# An antibody against a STAS domain, one side chain at a time

The surface this antibody covers is mostly helical, with neighbouring loops along its edge, and it mixes hydrophobic side chains with charged ones. It belongs to a STAS domain-containing protein from Piscirickettsiaceae. The binder is an Fv, made of the variable domains of a heavy chain (HC) and a light chain (LC).

Target sequence: MSDTTLTLPESLTIHQIEAHFGGLKLALDSDADLFKLDAGEVESVDTAGLQSLLVLVKQLQAAGKQIEWINAGDAITQAADRVGLTEKLKLTA

Starting design: VH: QVQLVQSGAEVKKPGASVKVSCKAFGYTFILHPIHWVRQAPGQGLEWVGWIFPRTGRTNYAQKFQGRVTMTRDTSISTAYMELSRLRSDDTAVYYCARLNPLTGSLDIWGQGTMVTVSS VL: DIQMTQSPSSVSASVGDRVTIACRASESVYKFLNWYQQRPGKAPQLLIYAASSLQSGVPSRFSGSGSGTDFTLTINSLQPEDFATYYCQQTLDEPYTFGGGTKLEIK

Predicted complex (target, then binder):
């Protein structure tokens, strides 16, 4: 199993998610089977950013990729809990 | 041209098994999950599960856990669905369909395989 | 499981009419909603993905709208080839359930 790391931006907004992952087609064509989502730099989160992240997670899963979170701190986990997206984003692992 | 071609109709008795094939043409088989969807006569569509051809990973609807096995042979770009311990309410047309990972949708469908289970 | 409810179960309409078909999810599926058309004796064909995005090659008289739990497929100016059964499907969580279908019949 090969892996790759996608580093999330300091501010999780719709524009930042789209800017960082606009090349999703290239990622889907990669040999990586595991995508590590690194939340270590995340300081602020808005609802539109979380919904855009949900789209990313679901597209990776639909492509048969596995998702693992690393360095997920309070900013992202509390924001996801408040809107009920923790399980759908796979943040419970 | 991009297409999925399925094996021919099957008639089975209760308790038997059936294995339906789905051969892919015109695209890179290992890059797209294959979903299986069934439709009983006069009824709607029911999702059965998927297989990812590159890794062989599968997920099945709970209703079919323990009775369905999805496999593939990447050397001939072919996916398979095997359903065991057949009963009369398994009578349906079984479709394979290609998932487009960018859109999350089933954009190419096979022609369907009628499986009839009768005593 | 997320249950998908379509209404009406059937509708009669004439060529040239505007028709709307509703799909409701038992919980929010955001925009993870596809629409398919199935002509009699044929496999389903994709019309709309992500609630409102038109699949390549599908006529512009088809449109989709909605998010969350309530979704609509609209067909403007019905053509003879549009008489078929239409299915919604949610793709948020497995099992990726379909609605019960809406049969569109010629009046």
């Amino acid at each position: 199993m090969s892996d790759t790391t996608l580093t999330l931006p300091e501010s999780l907004t719709i524009h930042q998610i789209e800017a960082h992952f606009g090349g999703l087609k290239l990622a889907l064509d990669s040999d990586a089977d595991l995508f590590k989502l690194d939340a270590g730099e995340v300081e602020s989160v808005d609802t539109a950013g979380l919904q855009s992240l949900l789209v990313l997670v679901k597209q990776l899963q639909a492509a048969g990729k596995q998702i693992e979170w690393i360095n997920a701190g309070d900013a992202i986990t509390q924001a996801a809990d408040r809107v009920g997206l923790t399980e759908k984003l796979k943040l419970t692992a | 041209q991009v297409q999925l071609v399925q094996s021919g109709a099957e008639v089975k008795k209760p308790g038997a098994s059936v294995k339906v094939s789905c051969k892919a043409f015109g695209y890179t088989f290992i890059l797209h999950p294959i979903h299986w969807v069934r439709q009983a006569p006069g009824q709607g569509l029911e999702w059965v599960g998927w297989i990812f051809p590159r890794t062989g990973r599968t997920n099945y609807a709970q209703k079919f856990q323990g009775r369905v096995t999805m496999t593939r042979d990447t050397s001939i770009s072919t996916a398979y669905m095997e359903l065991s311990r057949l009963r009369s309410d398994d009578t349906a047309v079984y479709y394979c369909a290609r998932l487009n990972p960018l859109t999350g949708s089933l954009d190419i469908w096979g022609q369907g395989t009628m499986v009839t289970v009768s005593s | 499981d997320i249950q998908m409810t379509q209404s009406p179960s059937s509708v009669s309409a004439s060529v040239g009419d505007r028709v709307t078909i509703a799909c409701r999810a038992s919980e929010s599926v955001y925009k993870f909603l596809n629409w398919y058309q199935q002509r009699p004796g044929k496999a389903p064909q994709l019309l709309i993905y992500a609630a409102s995005s038109l699949q390549s090659g599908v006529p512009s008289r088809f449109s989709g709208s909605g998010s969350g739990t309530d979704f609509t497929l609209t067909i403007n100016s019905l053509q003879p080839e549009d008489f078929a059964t239409y299915y919604c499907q949610q793709t948020l969580d497995e099992p990726y359930t379909f609605g019960g279908g809406t049969k569109l019949e010629i009046k």

Every structure here is predicted, and every binding outcome is inferred from those models rather than measured. Each trial makes one substitution in the parent sequence, meaning the best design so far. Binder residues carry HC or LC, and numbering runs sequentially along each chain rather than by an antibody scheme.

## The heavy chain at the target's loops and helix end

Q: What does HC R54→Y mean for binding to the target?

A: Predicted binding is reduced. The arginine, in CDR-H2, forms a salt bridge with target D33, although it also lies near the positive charge of target K65. Tyrosine has no charge to offer the aspartate, and the model cannot place the variant reliably.

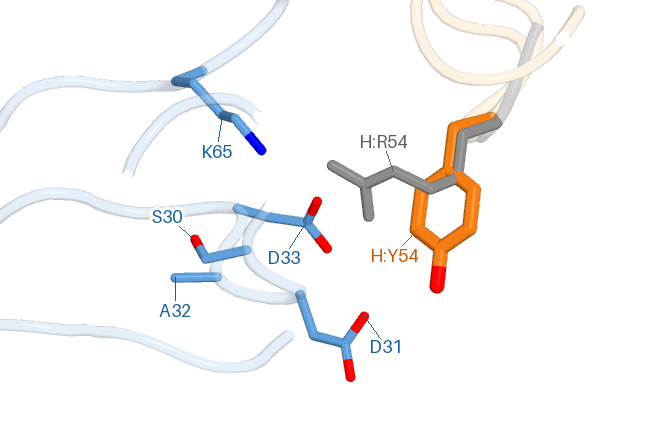
HC R54→Y laid onto the earlier design's pose, with the old side chain in gray, the new one in orange and target S30, D31, A32, D33 and K65 in blue. These views use one predicted model apiece and draw its polar contacts as dashes; the text counts only contacts that most of the models share.

Q: How does HC T55→V compare with the parent sequence in affinity?

A: The two are predicted to match closely. Threonine only grazes target D33, and the similarly sized valine does the same, so the hydroxyl seems to matter little. The parent sequence keeps threonine.

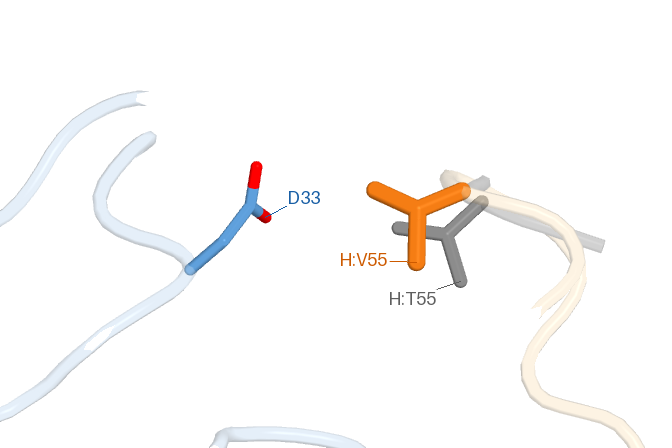
HC T55→V beside target D33.

Q: How does HC R54→E affect the binder?

A: It is expected to underperform the parent sequence. The salt bridge to target D33 is lost, and no dependable binding arrangement emerges. Glutamate might in principle suit target K65, but it would also put one acid near another, which may be the greater cost.

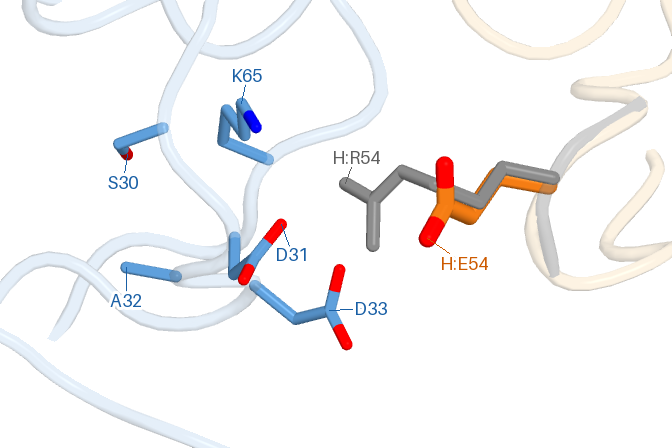
HC R54→E laid onto the earlier design's pose, with target S30, D31, A32, D33 and K65.

Q: Does HC L99→Y gain or lose affinity?

A: It loses predicted affinity. This CDR-H3 leucine rests against target A62, near the end of a helix. With tyrosine the docking becomes uncertain, perhaps because a long, rigid ring does not fit where the leucine does.

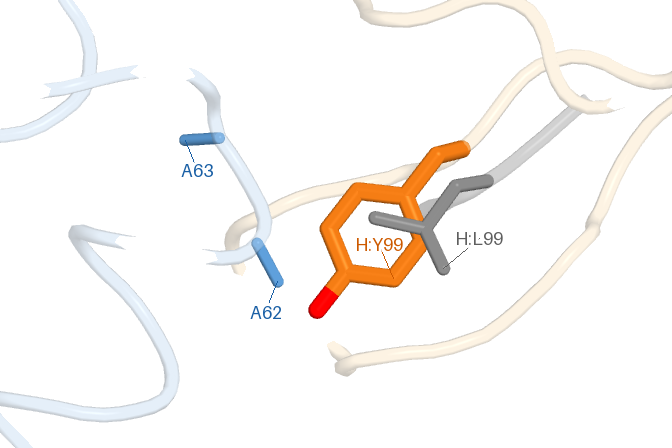
HC L99→Y with target A62 and A63.

Q: Is HC F52→N harmful or helpful to the complex?

A: Helpful, according to the prediction. The CDR-H2 phenylalanine lies against target A63 and G64, whereas asparagine forms a hydrogen bond to the backbone of G64. Glycine leaves its backbone accessible, so a small polar partner plausibly suits it better than a ring. HC N52 joins the parent sequence.

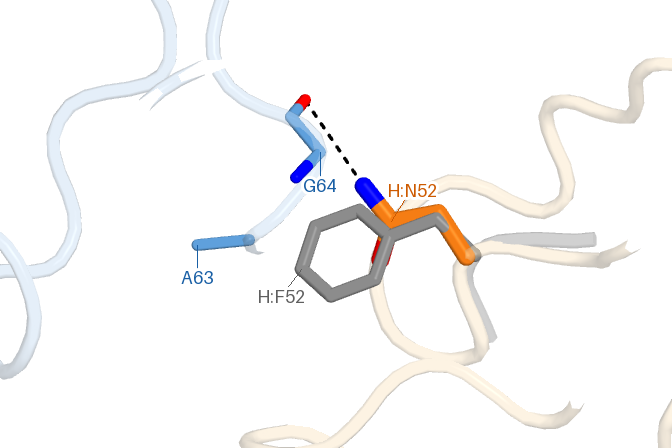
HC F52→N with target A63 and G64.

Q: With HC N52 in place, does HC R54→Y make binding stronger or weaker?

A: Much weaker in the model. In this parent sequence, the arginine hydrogen-bonds to the backbone of target D31 as well as pairing with D33. The tyrosine variant has no convincing placement, and the steeper drop may reflect having more to lose.

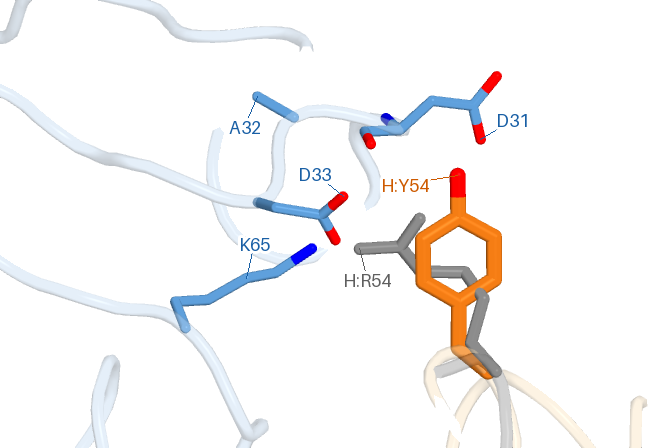
HC R54→Y laid onto the earlier design's pose, with target D31, A32, D33 and K65.

Q: What is the consequence of HC R54→N for binding?

A: Predicted binding is sharply reduced. Arginine's links to target D31 and D33 give way to an ill-defined complex. Asparagine can form hydrogen bonds, but it is short and neutral. Taken with tyrosine and glutamate, it suggests that this position needs reach and positive charge.

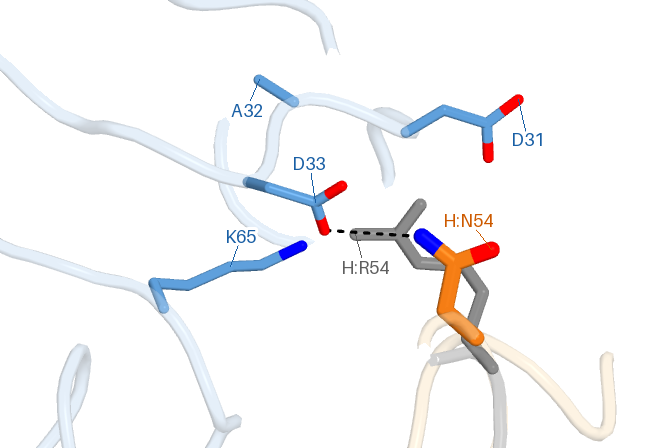
HC R54→N with target D31, A32, D33 and K65.

Q: How does HC L99→Y compare with the parent sequence now that both carry HC N52?

A: Its computed affinity falls far short. Leucine still touches target A62, and tyrosine again leaves the antibody without a settled position. The change in CDR-H2 apparently does nothing to accommodate the ring.

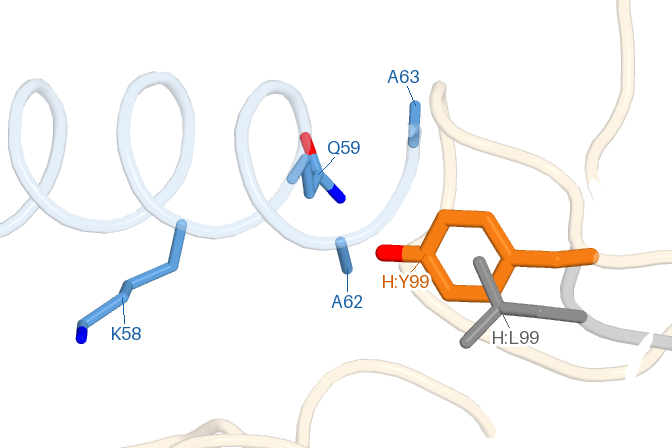
HC L99→Y with target K58, Q59, A62 and A63.

## The first CDR of each chain

Q: What effect does HC H32→Y have on the binder?

A: It is expected to outperform the parent sequence. Neither histidine nor tyrosine makes a lasting contact with the target from this CDR-H1 position, so the contacts do not explain the gain. HC Y32 is carried forward alongside HC N52.

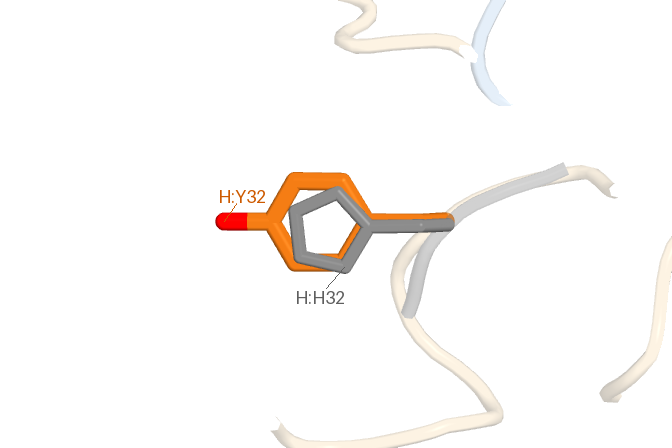
HC H32→Y, with no target residue close enough to be drawn.

Q: Is affinity gained or lost with LC Y30→I?

A: A great deal is predicted to be lost. The CDR-L1 tyrosine covers target L54 and L85, a hydrophobic patch, and with isoleucine the model finds no trustworthy fit. Isoleucine is hydrophobic too, so the breadth and reach of the ring probably matter.

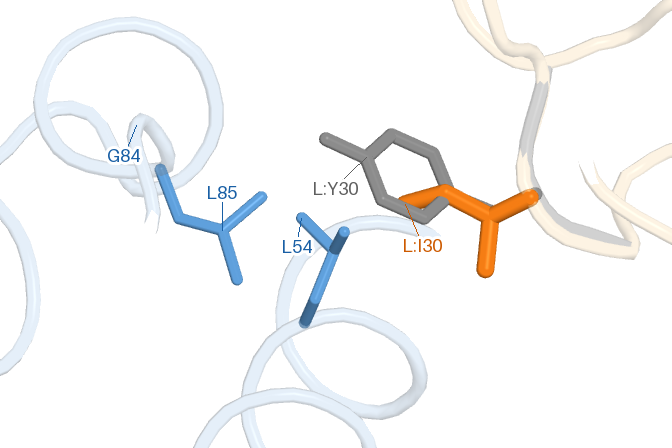
LC Y30→I with target L54, G84 and L85.

## CDR-H2 and the target backbone

Q: Does HC R57→S help or harm the complex?

A: It harms the modelled complex. Arginine donates a hydrogen bond to the backbone of target G64, while serine keeps no consistent contact. Its hydroxyl could form such a bond, but the side chain is probably too short to span the gap.

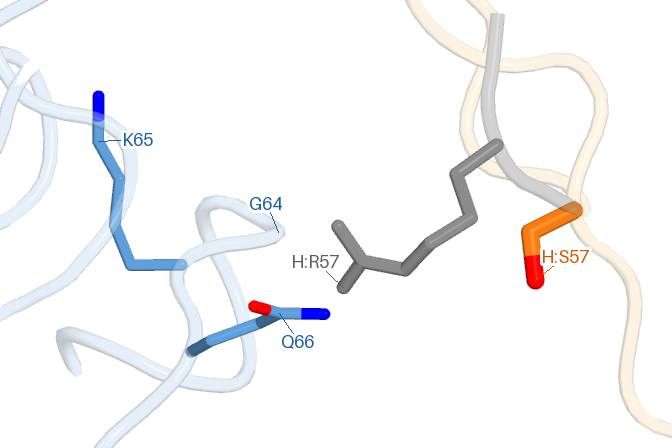
HC R57→S with target G64, K65 and Q66.

Q: Is binding stronger or weaker with HC N52→Y?

A: Weaker, as computed. Tyrosine lies against target A63 and G64 and hydrogen-bonds to K65, but gives up asparagine's bond to the G64 backbone. Both aromatic residues tried here rank below asparagine, which suggests that this particular bond is worth more than their extra surface.

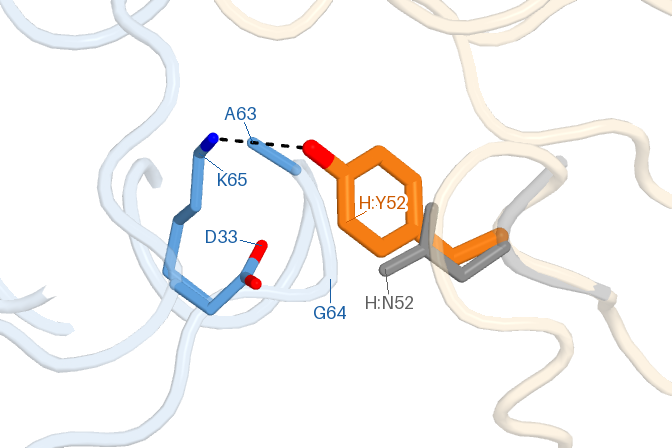
HC N52→Y with target D33, A63, G64 and K65.

## Along the face of the helix

Q: What does LC F32→I do to binding?

A: It greatly reduces predicted binding. This CDR-L1 phenylalanine spans target L54, V55 and K58, of which isoleucine reaches only K58. New contacts appear elsewhere, between HC T55 and target D33, HC L99 and target A63, and HC P101 and target L28. They apparently cannot make up for the lost hydrophobic cover.

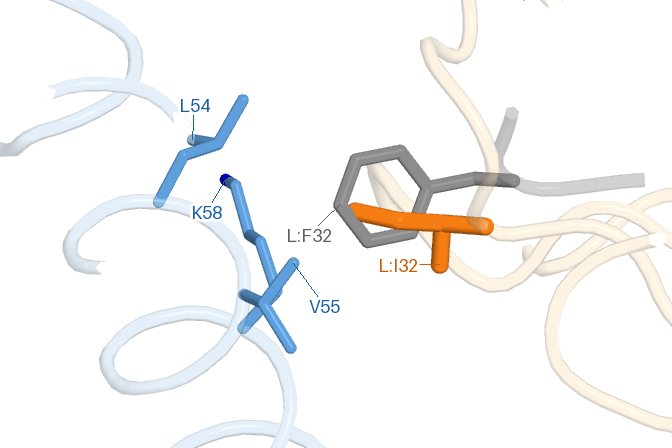
LC F32→I with target L54, V55 and K58.

Q: How does the affinity of HC G104→I compare with that of the parent sequence?

A: It is predicted to be far higher. Glycine at this CDR-H3 position has no stable contact with the target, whereas isoleucine nestles against target K58, Q59 and A62. Lysine and glutamine have hydrocarbon stems beneath their polar tips, and together with alanine they plausibly form a good seat for a branched hydrophobic group. HC I104 enters the parent sequence.

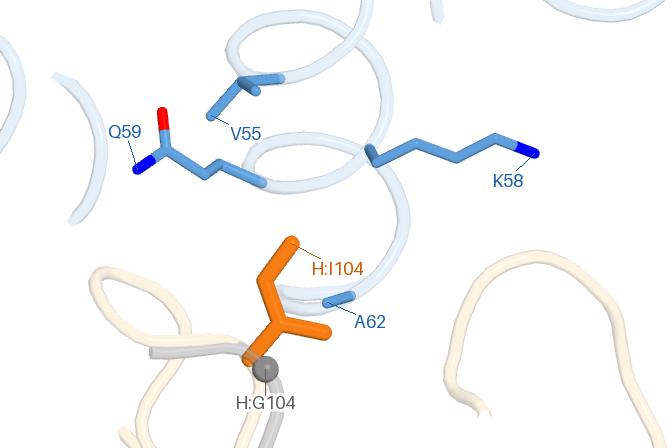
HC G104→I with target V55, K58, Q59 and A62.

Q: How does LC F32→I affect the binder once HC I104 is present?

A: It is expected to roughly match the parent sequence. Isoleucine again keeps target K58 and loses L54 and V55. LC Y30 trades target K88 for Q51, LC L92 gains packing against target K58, and HC I104 loses target A62.

The two trials of this substitution differ only at HC 104, so the added grip on the same helix may make the ring less necessary. With no predicted gain, the parent sequence keeps LC F32.

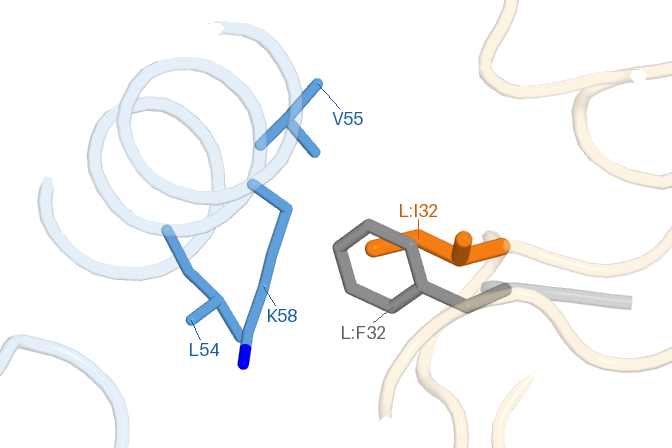
LC F32→I beside target L54, V55 and K58.

## The whole interface

The best design combines HC H32→Y, HC F52→N and HC G104→I with an unchanged light chain. It is predicted to bind far better than the start, and its interface is modelled with confidence.

Final design: VH: QVQLVQSGAEVKKPGASVKVSCKAFGYTFILYPIHWVRQAPGQGLEWVGWINPRTGRTNYAQKFQGRVTMTRDTSISTAYMELSRLRSDDTAVYYCARLNPLTISLDIWGQGTMVTVSS VL: DIQMTQSPSSVSASVGDRVTIACRASESVYKFLNWYQQRPGKAPQLLIYAASSLQSGVPSRFSGSGSGTDFTLTINSLQPEDFATYYCQQTLDEPYTFGGGTKLEIK

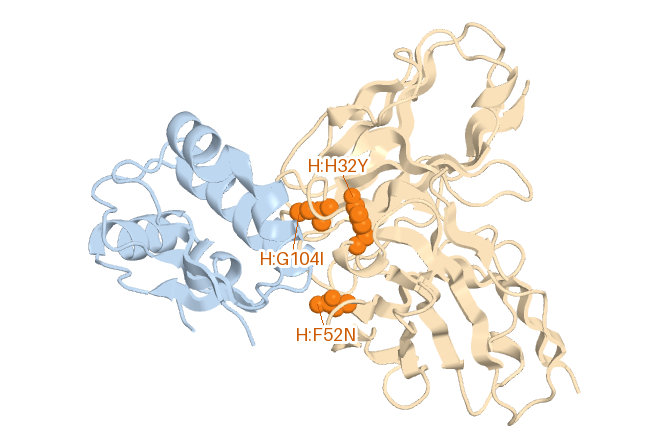
The final complex, with the target in pale blue, the binder in pale orange and the side chains that differ from the start as orange spheres.

The predictions favor hydrophobic cover along the target helix from L54 to A63. That means isoleucine at HC 104, leucine rather than tyrosine at HC 99, and tyrosine rather than isoleucine at LC 30. Phenylalanine at LC 32 matters greatly while HC 104 is glycine, but little once it is isoleucine.

Several untested positions also contribute contacts in the model. HC L102 sits against target L24, K25 and L28, HC P33 and HC P101 meet target A63, and LC D93 forms salt bridges with target K58 and K88.

At the target's loops, the predictions favor polar side chains of the proper length: asparagine at HC 52 for the backbone of target G64, and arginine at HC 54 and HC 57. The case for the arginines rests on earlier parent sequences, since the final model shows neither their hydrogen bonds nor the salt bridge to target D33. Tyrosine is preferred at HC 32 for reasons the contacts do not reveal. The changes predicted to be worth avoiding are aromatic rings at HC 52 or HC 99, neutral or acidic residues at HC 54, and shorter side chains at HC 57 or LC 30.